# Mutating an antibody Fv against a bacterial toxin

The site posed a problem of mixed chemistry. A helical stretch exposed leucines and aromatic rings among charged side chains, and the neighbouring loops were largely polar. A binder had to cover the hydrophobic surface while leaving the polar groups partners or access to water.

The target was a bacterial cytotoxic translational repressor from a toxin-antitoxin stability system, or possibly one domain of it.

Target sequence: MKWIIETTKKAGKQLNKLPESARLAYFTLAKEMELYGPYRTNWQHYGKLKNSDDCYHCHIVSGKPTYVVCWEIQDKKLKILEVYYVGTHENVPY

Starting Fv: VH: EVQLVESGGGLVQPGGSLRLSCAASGLSLSDYDMSWVRQAPGKGLEWVSVFDDSGNTYNADSVKGRFTISRDNSKNTLYLQMNSLRAEDTAVYYCARILASQILDVWGQGTTVTVSS VL: DIQMTQSPSSLSASVGDRVTITCRASQSDRTIVNWYQQKPGKAPKLLIYATDYLASGVPSRFSGSGSGTDFTLTISSLQPEDFAIYYCQEARYKTYIITFGPGTKVDIK

Computed backbone of the complex, before any changes:
Amino acid sequence: MKWIIETTKKAGKQLNKLPESARLAYFTLAKEMELYGPYRTNWQHYGKLKNSDDCYHCHIVSGKPTYVVCWEIQDKKLKILEVYYVGTHENVPY
Amino acid sequence: EVQLVESGGGLVQPGGSLRLSCAASGLSLSDYDMSWVRQAPGKGLEWVSVFDDSGNTYNADSVKGRFTISRDNSKNTLYLQMNSLRAEDTAVYYCARILASQILDVWGQGTTVTVSS
Amino acid sequence: DIQMTQSPSSLSASVGDRVTITCRASQSDRTIVNWYQQKPGKAPKLLIYATDYLASGVPSRFSGSGSGTDFTLTISSLQPEDFAIYYCQEARYKTYIITFGPGTKVDIK
């Protein structure tokens, strides 16, 4: 059973504003999570966010600017996660 | 408009050396992983080398110890130094931009290397 | 060591036909694929990335699917400009080993 990738309204707007290179990188990450789950240790700077209920992040584009994705596991049994930030490193919510 | 333009191909004898160049416009090479990919006549695509955005390099086993990828940021140019050339290195060599470490979304037109006596 | 195979190695089809090309990876761990189109004398062109997303400017008649070891490129109604060689490529983020399938040649019947 594949993972369900939900997106907050804020993250959805952020996705629409990404440059093409970051959008391609985001959809690659999202596909990996859909098929193989939220634990993306192969992605740069992947890690669990401290003081969180199963929130994770990684970098999807290095450079100027660096782009970051944040997601939260909503339900491990139903395999649901939610992307709540897609944007520059400067504006991360952590 | 993003463009990659390869140059430096030619005819070279076995054991010889050649340096390929890939000039980039419309993008800064320092922001991206870059790759060389080759294609022997009538054959498929074969990955050769990667230069990542942190300056690390990775080579296919078939070229390790003989080929060196490098980048000159001031000229916005990627290079492939090819030493100890063999007949099986005969190919069209493409440079390509890599996104998300795996997507080759922009390719140059290629430059032809022929290794023959 | 990842191996990619493609089937068929070549095919002949008429304009308007539905064409299906398959790609198989020797390992299923975190496998997604990209697809490239290469016309004679030209560089490869990104067609599909992350298994089923169309690259910019690619017509909607192209589609991708698959997971695990088995992946498919479909052309719903073949057009004259689609006669080319199609390559799949195993895509795993940060492996820095880039593996292409051997290619599938699509010719006019």

Every structure and binding outcome described here was computed, and none was measured. Numbering runs sequentially along each chain, without an antibody numbering scheme. A script chose the mutations, and each design was built from and compared with the best so far, called the incumbent.

## VH tyrosine 32 to phenylalanine

With VH tyrosine 32 to phenylalanine, predicted binding came out about equal to that of the starting Fv, which remained the incumbent. This CDR-H1 ring only grazed target Ser21, and without its hydroxyl it also brushed target Val61. VL Lys94 traded target Asn42 for Gln44. The hydroxyl appeared to contribute little.

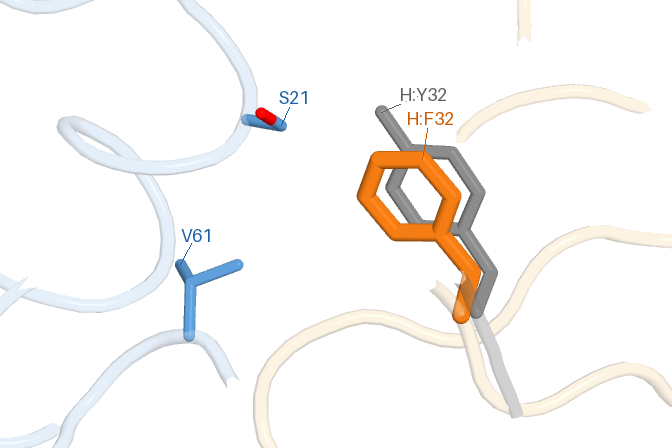
VH tyrosine 32 to phenylalanine near target Ser21 and Val61, with the old side chain gray, the new one orange and target residues blue. Here and below, any dashes link polar atoms that lie close in one sampled model; the description keeps to bonds found in a majority of the models.

## VH aspartate 31 to glutamate and VL tyrosine 49 to arginine

When VH aspartate 31 became glutamate and VL tyrosine 49 became arginine, the Fv was predicted to bind far worse, and the design was dropped. VH Asp31 had skimmed the target loop from Ser62 to Lys64, while the framework residue VL Tyr49 had rested against target Leu24. The variant could not be placed reliably. A charge beside leucine seemed unfavorable, but the two mutations could not be judged separately.

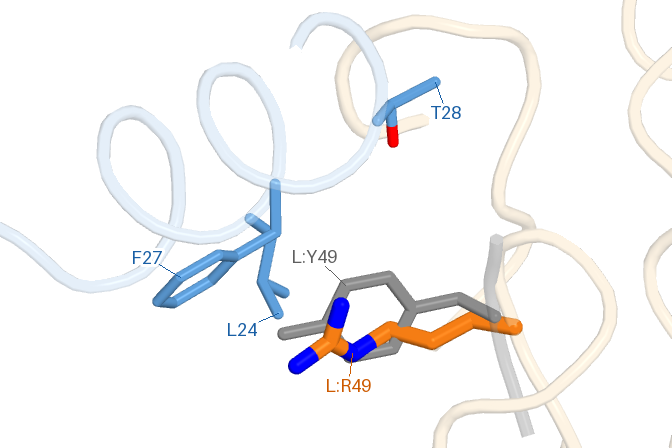
VL tyrosine 49 to arginine, with target Leu24, Phe27 and Thr28.

## VH isoleucine 103 to glutamate

The entry for VH isoleucine 103 to glutamate read: greatly impaired binder, as predicted, and not retained. In CDR-H3, the isoleucine had lightly touched target Leu24 and Thr28. No trustworthy complex emerged with glutamate, perhaps because a carboxylate would shed water there without gaining a countercharge.

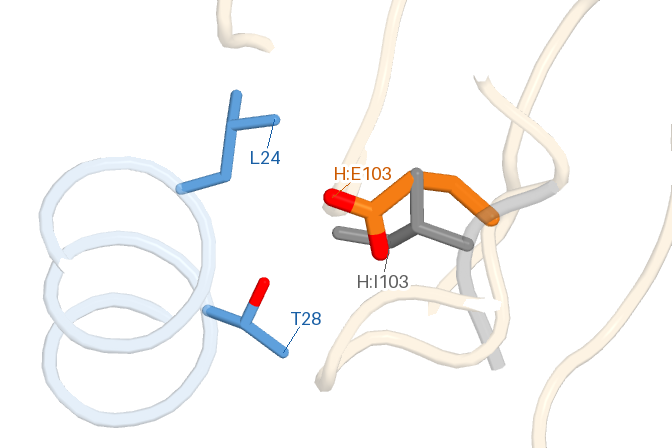
VH isoleucine 103 to glutamate, laid onto the earlier design's pose, with target Leu24 and Thr28.

## VH aspartate 53 to tyrosine and VL tyrosine 49 to methionine

With VH aspartate 53 to tyrosine and VL tyrosine 49 to methionine, modelled binding was far weaker, and the incumbent stood. The pair removed a CDR-H2 carboxylate that hydrogen-bonded to target Ser62 and the ring lying against target Leu24. The new binding geometry was too uncertain to interpret. Either added bulk in VH or a flexible replacement for the VL ring might have been responsible.

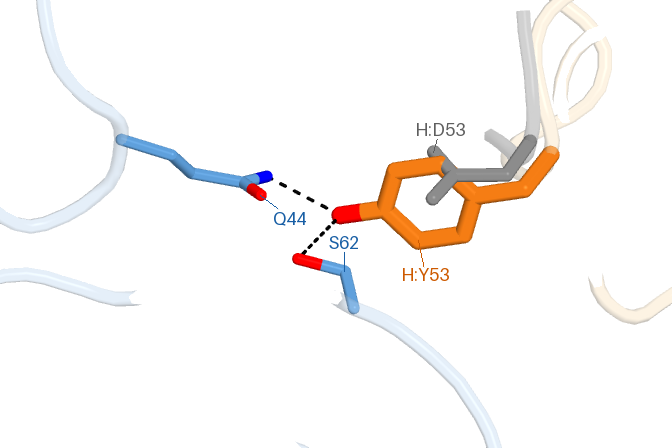
VH aspartate 53 to tyrosine, with target Gln44 and Ser62.

## VL lysine 94 to threonine

Changing VL lysine 94 to threonine gave an Fv expected to bind worse, so it was set aside. The CDR-L3 lysine had lain against target Asn42. A short, branched threonine may have lacked the reach for that loop, although the variant yielded no dependable structure to check this against.

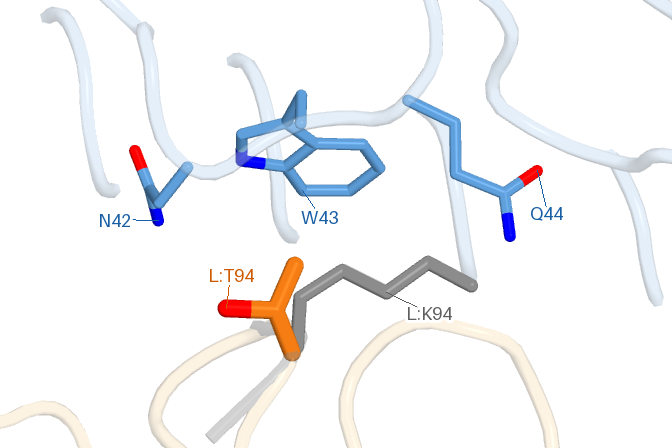
VL lysine 94 to threonine, with target Asn42, Trp43 and Gln44.

## VH isoleucine 103 to threonine

For VH isoleucine 103 to threonine, the computed verdict was an improved binder, and it became the incumbent. Glancing contacts with target Leu24 and Thr28 gave way to firmer packing against Leu24. Threonine kept the branched shape while being smaller and, unlike glutamate, uncharged. The position seemed to suit a compact, neutral side chain.

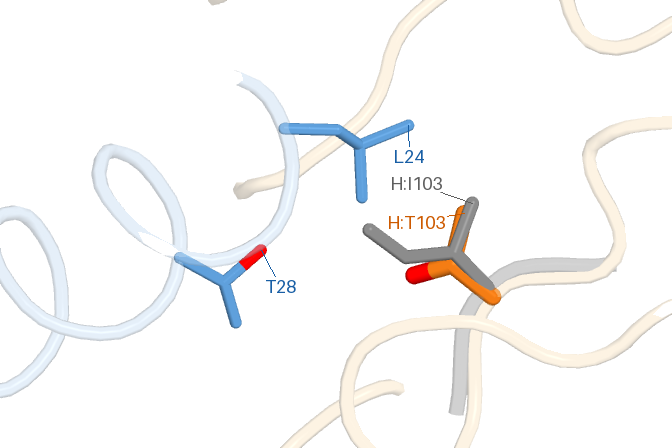
VH isoleucine 103 to threonine, with target Leu24 and Thr28.

## VH leucine 99 to glutamine and VL tyrosine 93 to leucine

With VH leucine 99 to glutamine and VL tyrosine 93 to leucine, predicted binding fell far below the incumbent's, and neither mutation was kept. VH Leu99 had sat snugly against target Ser21 and Leu24, which glutamine only brushed. VL Tyr93 had hydrogen-bonded through its backbone to target Glu32 and Asn42 and leaned on Asn42 and Trp43. Leucine contacted Glu32 and Asn42 but lost the hydrogen bonds and Trp43. Both CDR3 loops lost interactions, so the cost could not be apportioned.

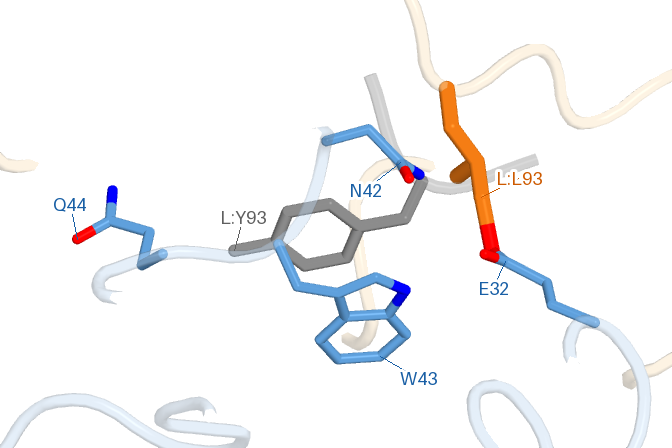
VL tyrosine 93 to leucine, with target Glu32, Asn42, Trp43 and Gln44.

## VH arginine 97 to phenylalanine

Once VH arginine 97 was replaced by phenylalanine, the Fv was predicted to bind much worse, and the arginine stayed. It had made only marginal contact with target Ser21. Phenylalanine made no consistent contact, while VL Ile32 gained one with target Glu32. These changes did not explain so large a loss. Arginine at the base of CDR-H3 often supports the loop's shape, and may have done so here.

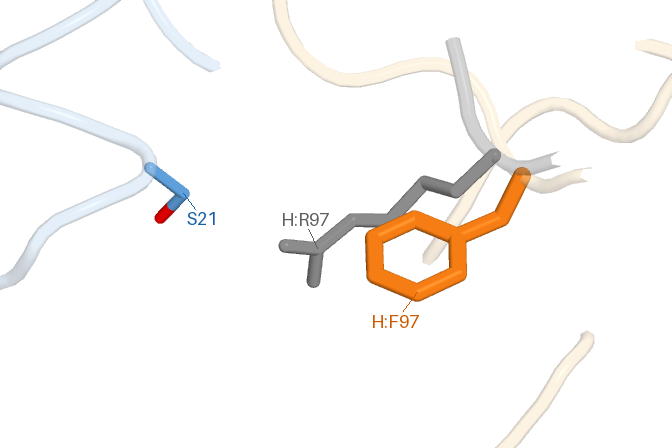
VH arginine 97 to phenylalanine, with target Ser21.

## VL threonine 31 to serine

The entry for VL threonine 31 to serine read: greatly improved binder by prediction, adopted as the incumbent. Both residues hydrogen-bonded through their backbone to target Tyr36. With serine, neighbouring VL Arg30 gained a hydrogen bond to the Tyr36 backbone, and VH Asp53 settled against target Ser62. Removing a methyl group may have let CDR-L1 fit more closely and the whole Fv adjust.

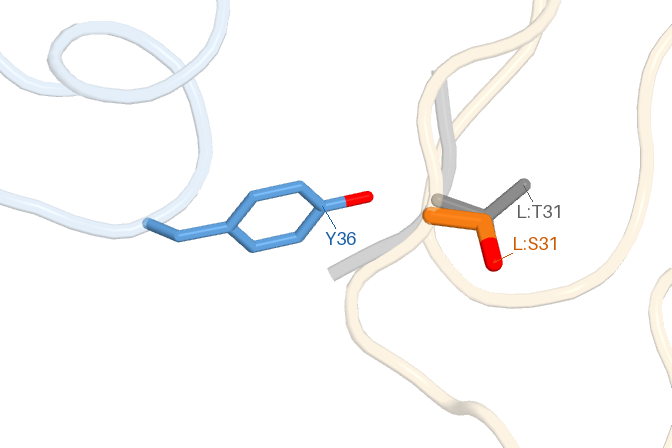
VL threonine 31 to serine, with target Tyr36.

## VH serine 101 to glutamine

With VH serine 101 to glutamine, computed binding was weaker, and the incumbent was unchanged. The CDR-H3 serine had no persistent target contact, whereas glutamine just reached target Asn42, Trp43 and Gln44. VH Asp31 also gained target Gly63. However, the VL Arg30 bond to target Tyr36 disappeared, as did packing of VH Asp53 against target Ser62 and VL Arg92 against target Asn42. The longer side chain apparently disturbed more than it added.

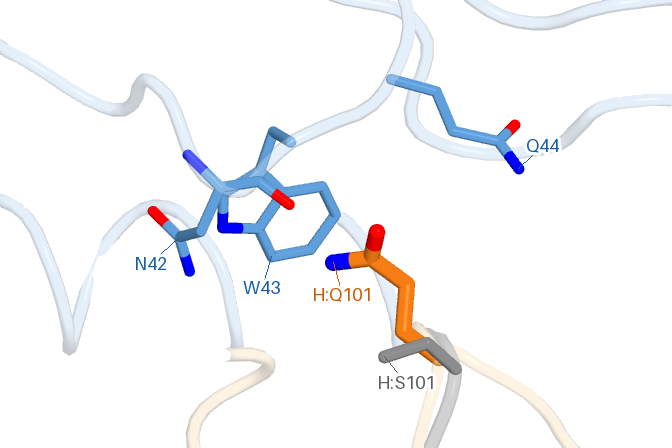
VH serine 101 to glutamine, with target Asn42, Trp43 and Gln44.

## VL threonine 51 to asparagine

Mutating VL threonine 51 to asparagine gave far worse predicted binding, and the design was discarded. The CDR-L2 threonine had not regularly met the target, while asparagine grazed target Lys31 and Leu35. VL Ile32 gained target Lys31 and Tyr36, and VH Asp31 gained target Gly63. Against that, VL Arg30 lost its bond to target Tyr36, VL Ala50 left target Thr28, and VH Asp53 loosened from target Ser62. The spread of changes suggested a less favorable seating of the Fv.

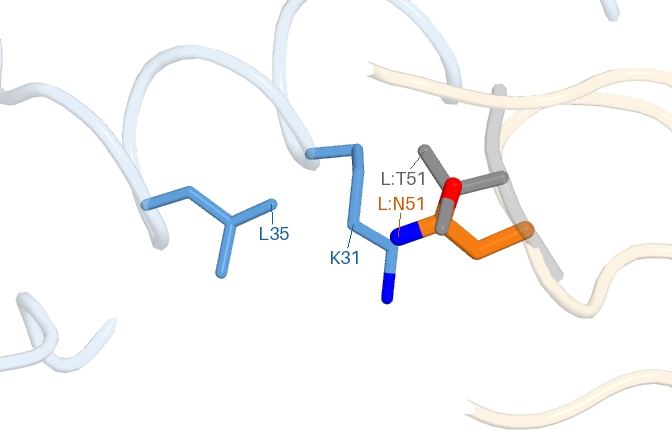
VL threonine 51 to asparagine, with target Lys31 and Leu35.

## VL tyrosine 49 to arginine and VL tyrosine 93 to glutamine

For VL tyrosine 49 to arginine with VL tyrosine 93 to glutamine, the modelled verdict was a severely impaired binder, which went no further. One ring had covered target Leu24 and the other the target loop from Asn42 to Gln44. No credible arrangement was found without them. Every design replacing VL Tyr49 had fared very poorly, but always alongside a second mutation.

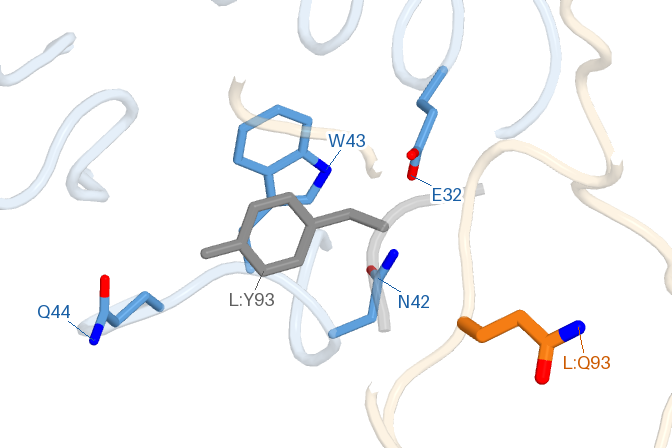
VL tyrosine 93 to glutamine, laid onto the earlier design's pose, with target Glu32, Asn42, Trp43 and Gln44.

## VH tyrosine 32 to phenylalanine and VH aspartate 53 to isoleucine

With VH tyrosine 32 to phenylalanine and VH aspartate 53 to isoleucine, predicted binding came out stronger, and both entered the incumbent. Either ring merely skimmed target Ser21. The aspartate had contacted target Ser62 and hydrogen-bonded to the Gly63 backbone, whereas isoleucine packed against both residues without that bond. Nonpolar contact may have been worth more than a bond from a strongly hydrated carboxylate. The earlier neutral result for phenylalanine pointed toward isoleucine as the cause, but isoleucine was never tested alone.

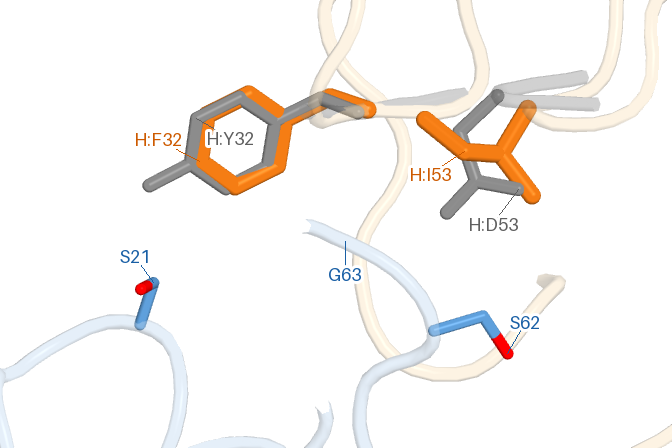
VH aspartate 53 to isoleucine and VH tyrosine 32 to phenylalanine, with target Ser21, Ser62 and Gly63.

## VH phenylalanine 32 to tyrosine and VL tyrosine 93 to arginine

When VH phenylalanine 32 reverted to tyrosine and VL tyrosine 93 became arginine, the Fv was expected to bind far worse, and the incumbent held. The VH ring still brushed target Ser21. Arginine preserved the backbone bonds to target Glu32 and Asn42 and the contact with Trp43, but no longer packed against Asn42 or Gln44. VL Ile32 also lost target Glu32. Reduced loop coverage was the likelier cause, although the reversion could not be excluded.

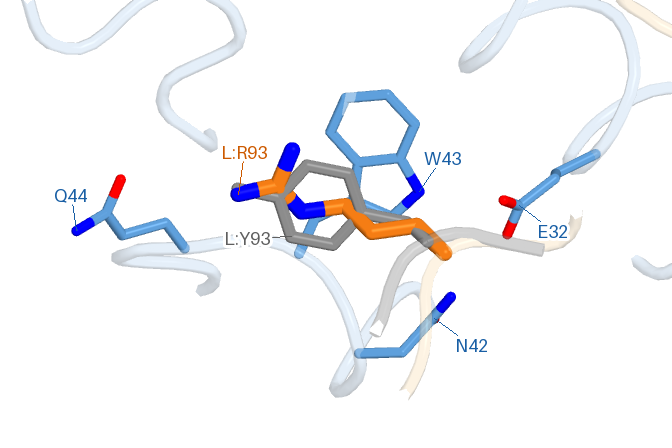
VL tyrosine 93 to arginine, with target Glu32, Asn42, Trp43 and Gln44.

## VL isoleucine 32 to valine

The entry for VL isoleucine 32 to valine read: greatly impaired binder in the prediction, not carried forward. The CDR-L1 isoleucine had pressed against target Glu32, but valine met target Lys31 instead. VH Ser101 replaced VH Ala100 against target Thr28, and VL Tyr93 gained a hydrogen bond to target Gln44. Meanwhile, VL Ala50 lost target Lys31 and VL Arg30 lost its bond to target Tyr36. Removing one carbon seemed enough to shift the fit along the helix.

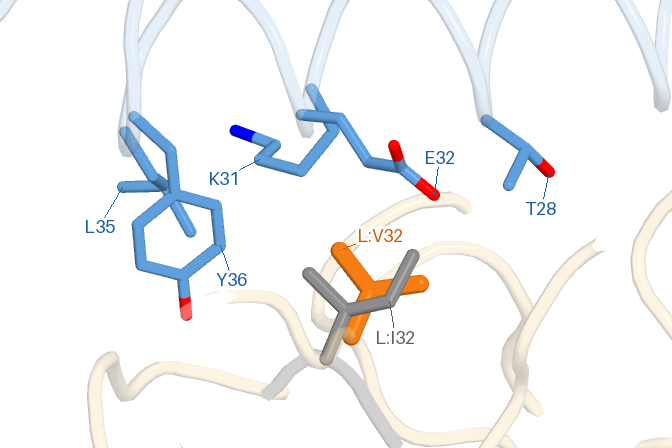
VL isoleucine 32 to valine, with target Thr28, Lys31, Glu32, Leu35 and Tyr36.

## VL tyrosine 93 to isoleucine

With VL tyrosine 93 to isoleucine, modelled binding was weaker, and tyrosine was retained. Its backbone bonds to target Glu32 and Asn42 and its packing from Asn42 to Gln44 all vanished, leaving isoleucine without a lasting contact. VL Arg92 moved from target Asn42 to Glu32, and VH Asp31 gained target Gly63. This lone substitution suggested that hydrophobicity could not stand in for the ring's shape and reach.

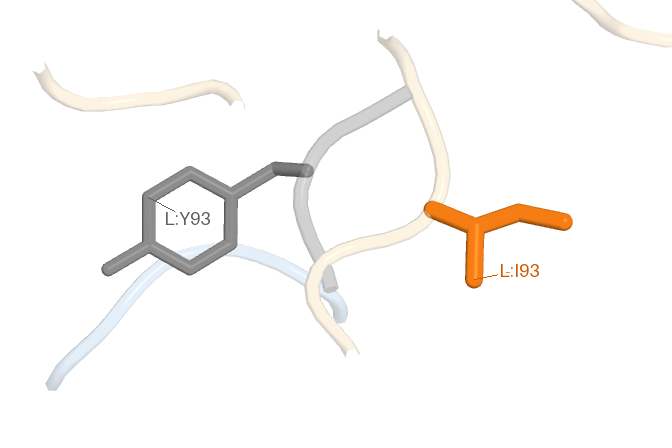
VL tyrosine 93 to isoleucine, with the old binder laid onto the new pose and no target residue close enough to draw.

## The resulting Fv

The best design combined VH tyrosine 32 to phenylalanine, VH aspartate 53 to isoleucine, VH isoleucine 103 to threonine and VL threonine 31 to serine. It was predicted to bind far better than the starting Fv, with a confidently modelled interface.

Final Fv: VH: EVQLVESGGGLVQPGGSLRLSCAASGLSLSDFDMSWVRQAPGKGLEWVSVFDISGNTYNADSVKGRFTISRDNSKNTLYLQMNSLRAEDTAVYYCARILASQTLDVWGQGTTVTVSS VL: DIQMTQSPSSLSASVGDRVTITCRASQSDRSIVNWYQQKPGKAPKLLIYATDYLASGVPSRFSGSGSGTDFTLTISSLQPEDFAIYYCQEARYKTYIITFGPGTKVDIK

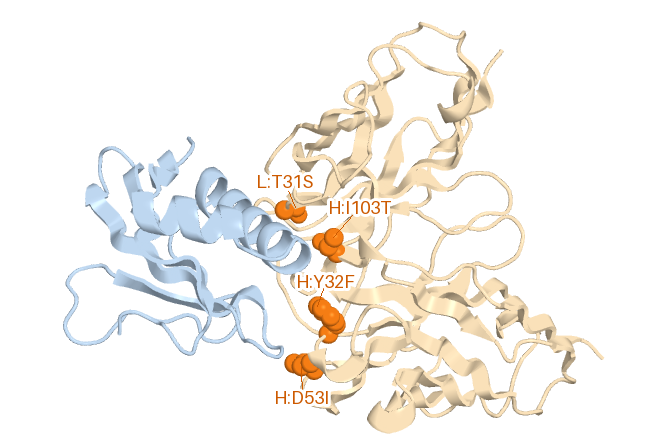
The whole final complex, with the target pale blue, the binder pale orange and side chains differing from the start as orange spheres.

## What the target wanted from a binder

Along the helix, the predictions favored close, uncharged packing. VH Leu99, VH Thr103 and VL Tyr49 surrounded target Leu24, the small VH Ala100 and VL Ala50 met target Thr28, and VL Ile32 lay against target Glu32. VL Tyr53 covered target Phe27 and Lys31, while VL Asp52 supplied a salt bridge to Lys31. At the helix end, VL Ser67 met target Leu35, and VL Arg30, Ser31 and Gly68 hydrogen-bonded to target Tyr36, with serine preferred over threonine.

At the loops, the predictions favored tyrosine at VL 93 across target Asn42 to Gln44, lysine over threonine at VL 94 and, less certainly, isoleucine at VH 53 against target Ser62 and Gly63. VL Arg30 and Arg92 remained near the like charge of target Arg40, a possible liability left untested.

The predictions disfavored glutamate beside target Leu24, shortening VL Ile32, and the replacements tried at VH Arg97, VH Ser101 and VL Thr51, although those three hardly touched the target. New contacts were a poor bargain when established ones, notably the VL Arg30 bond to target Tyr36, were lost with them.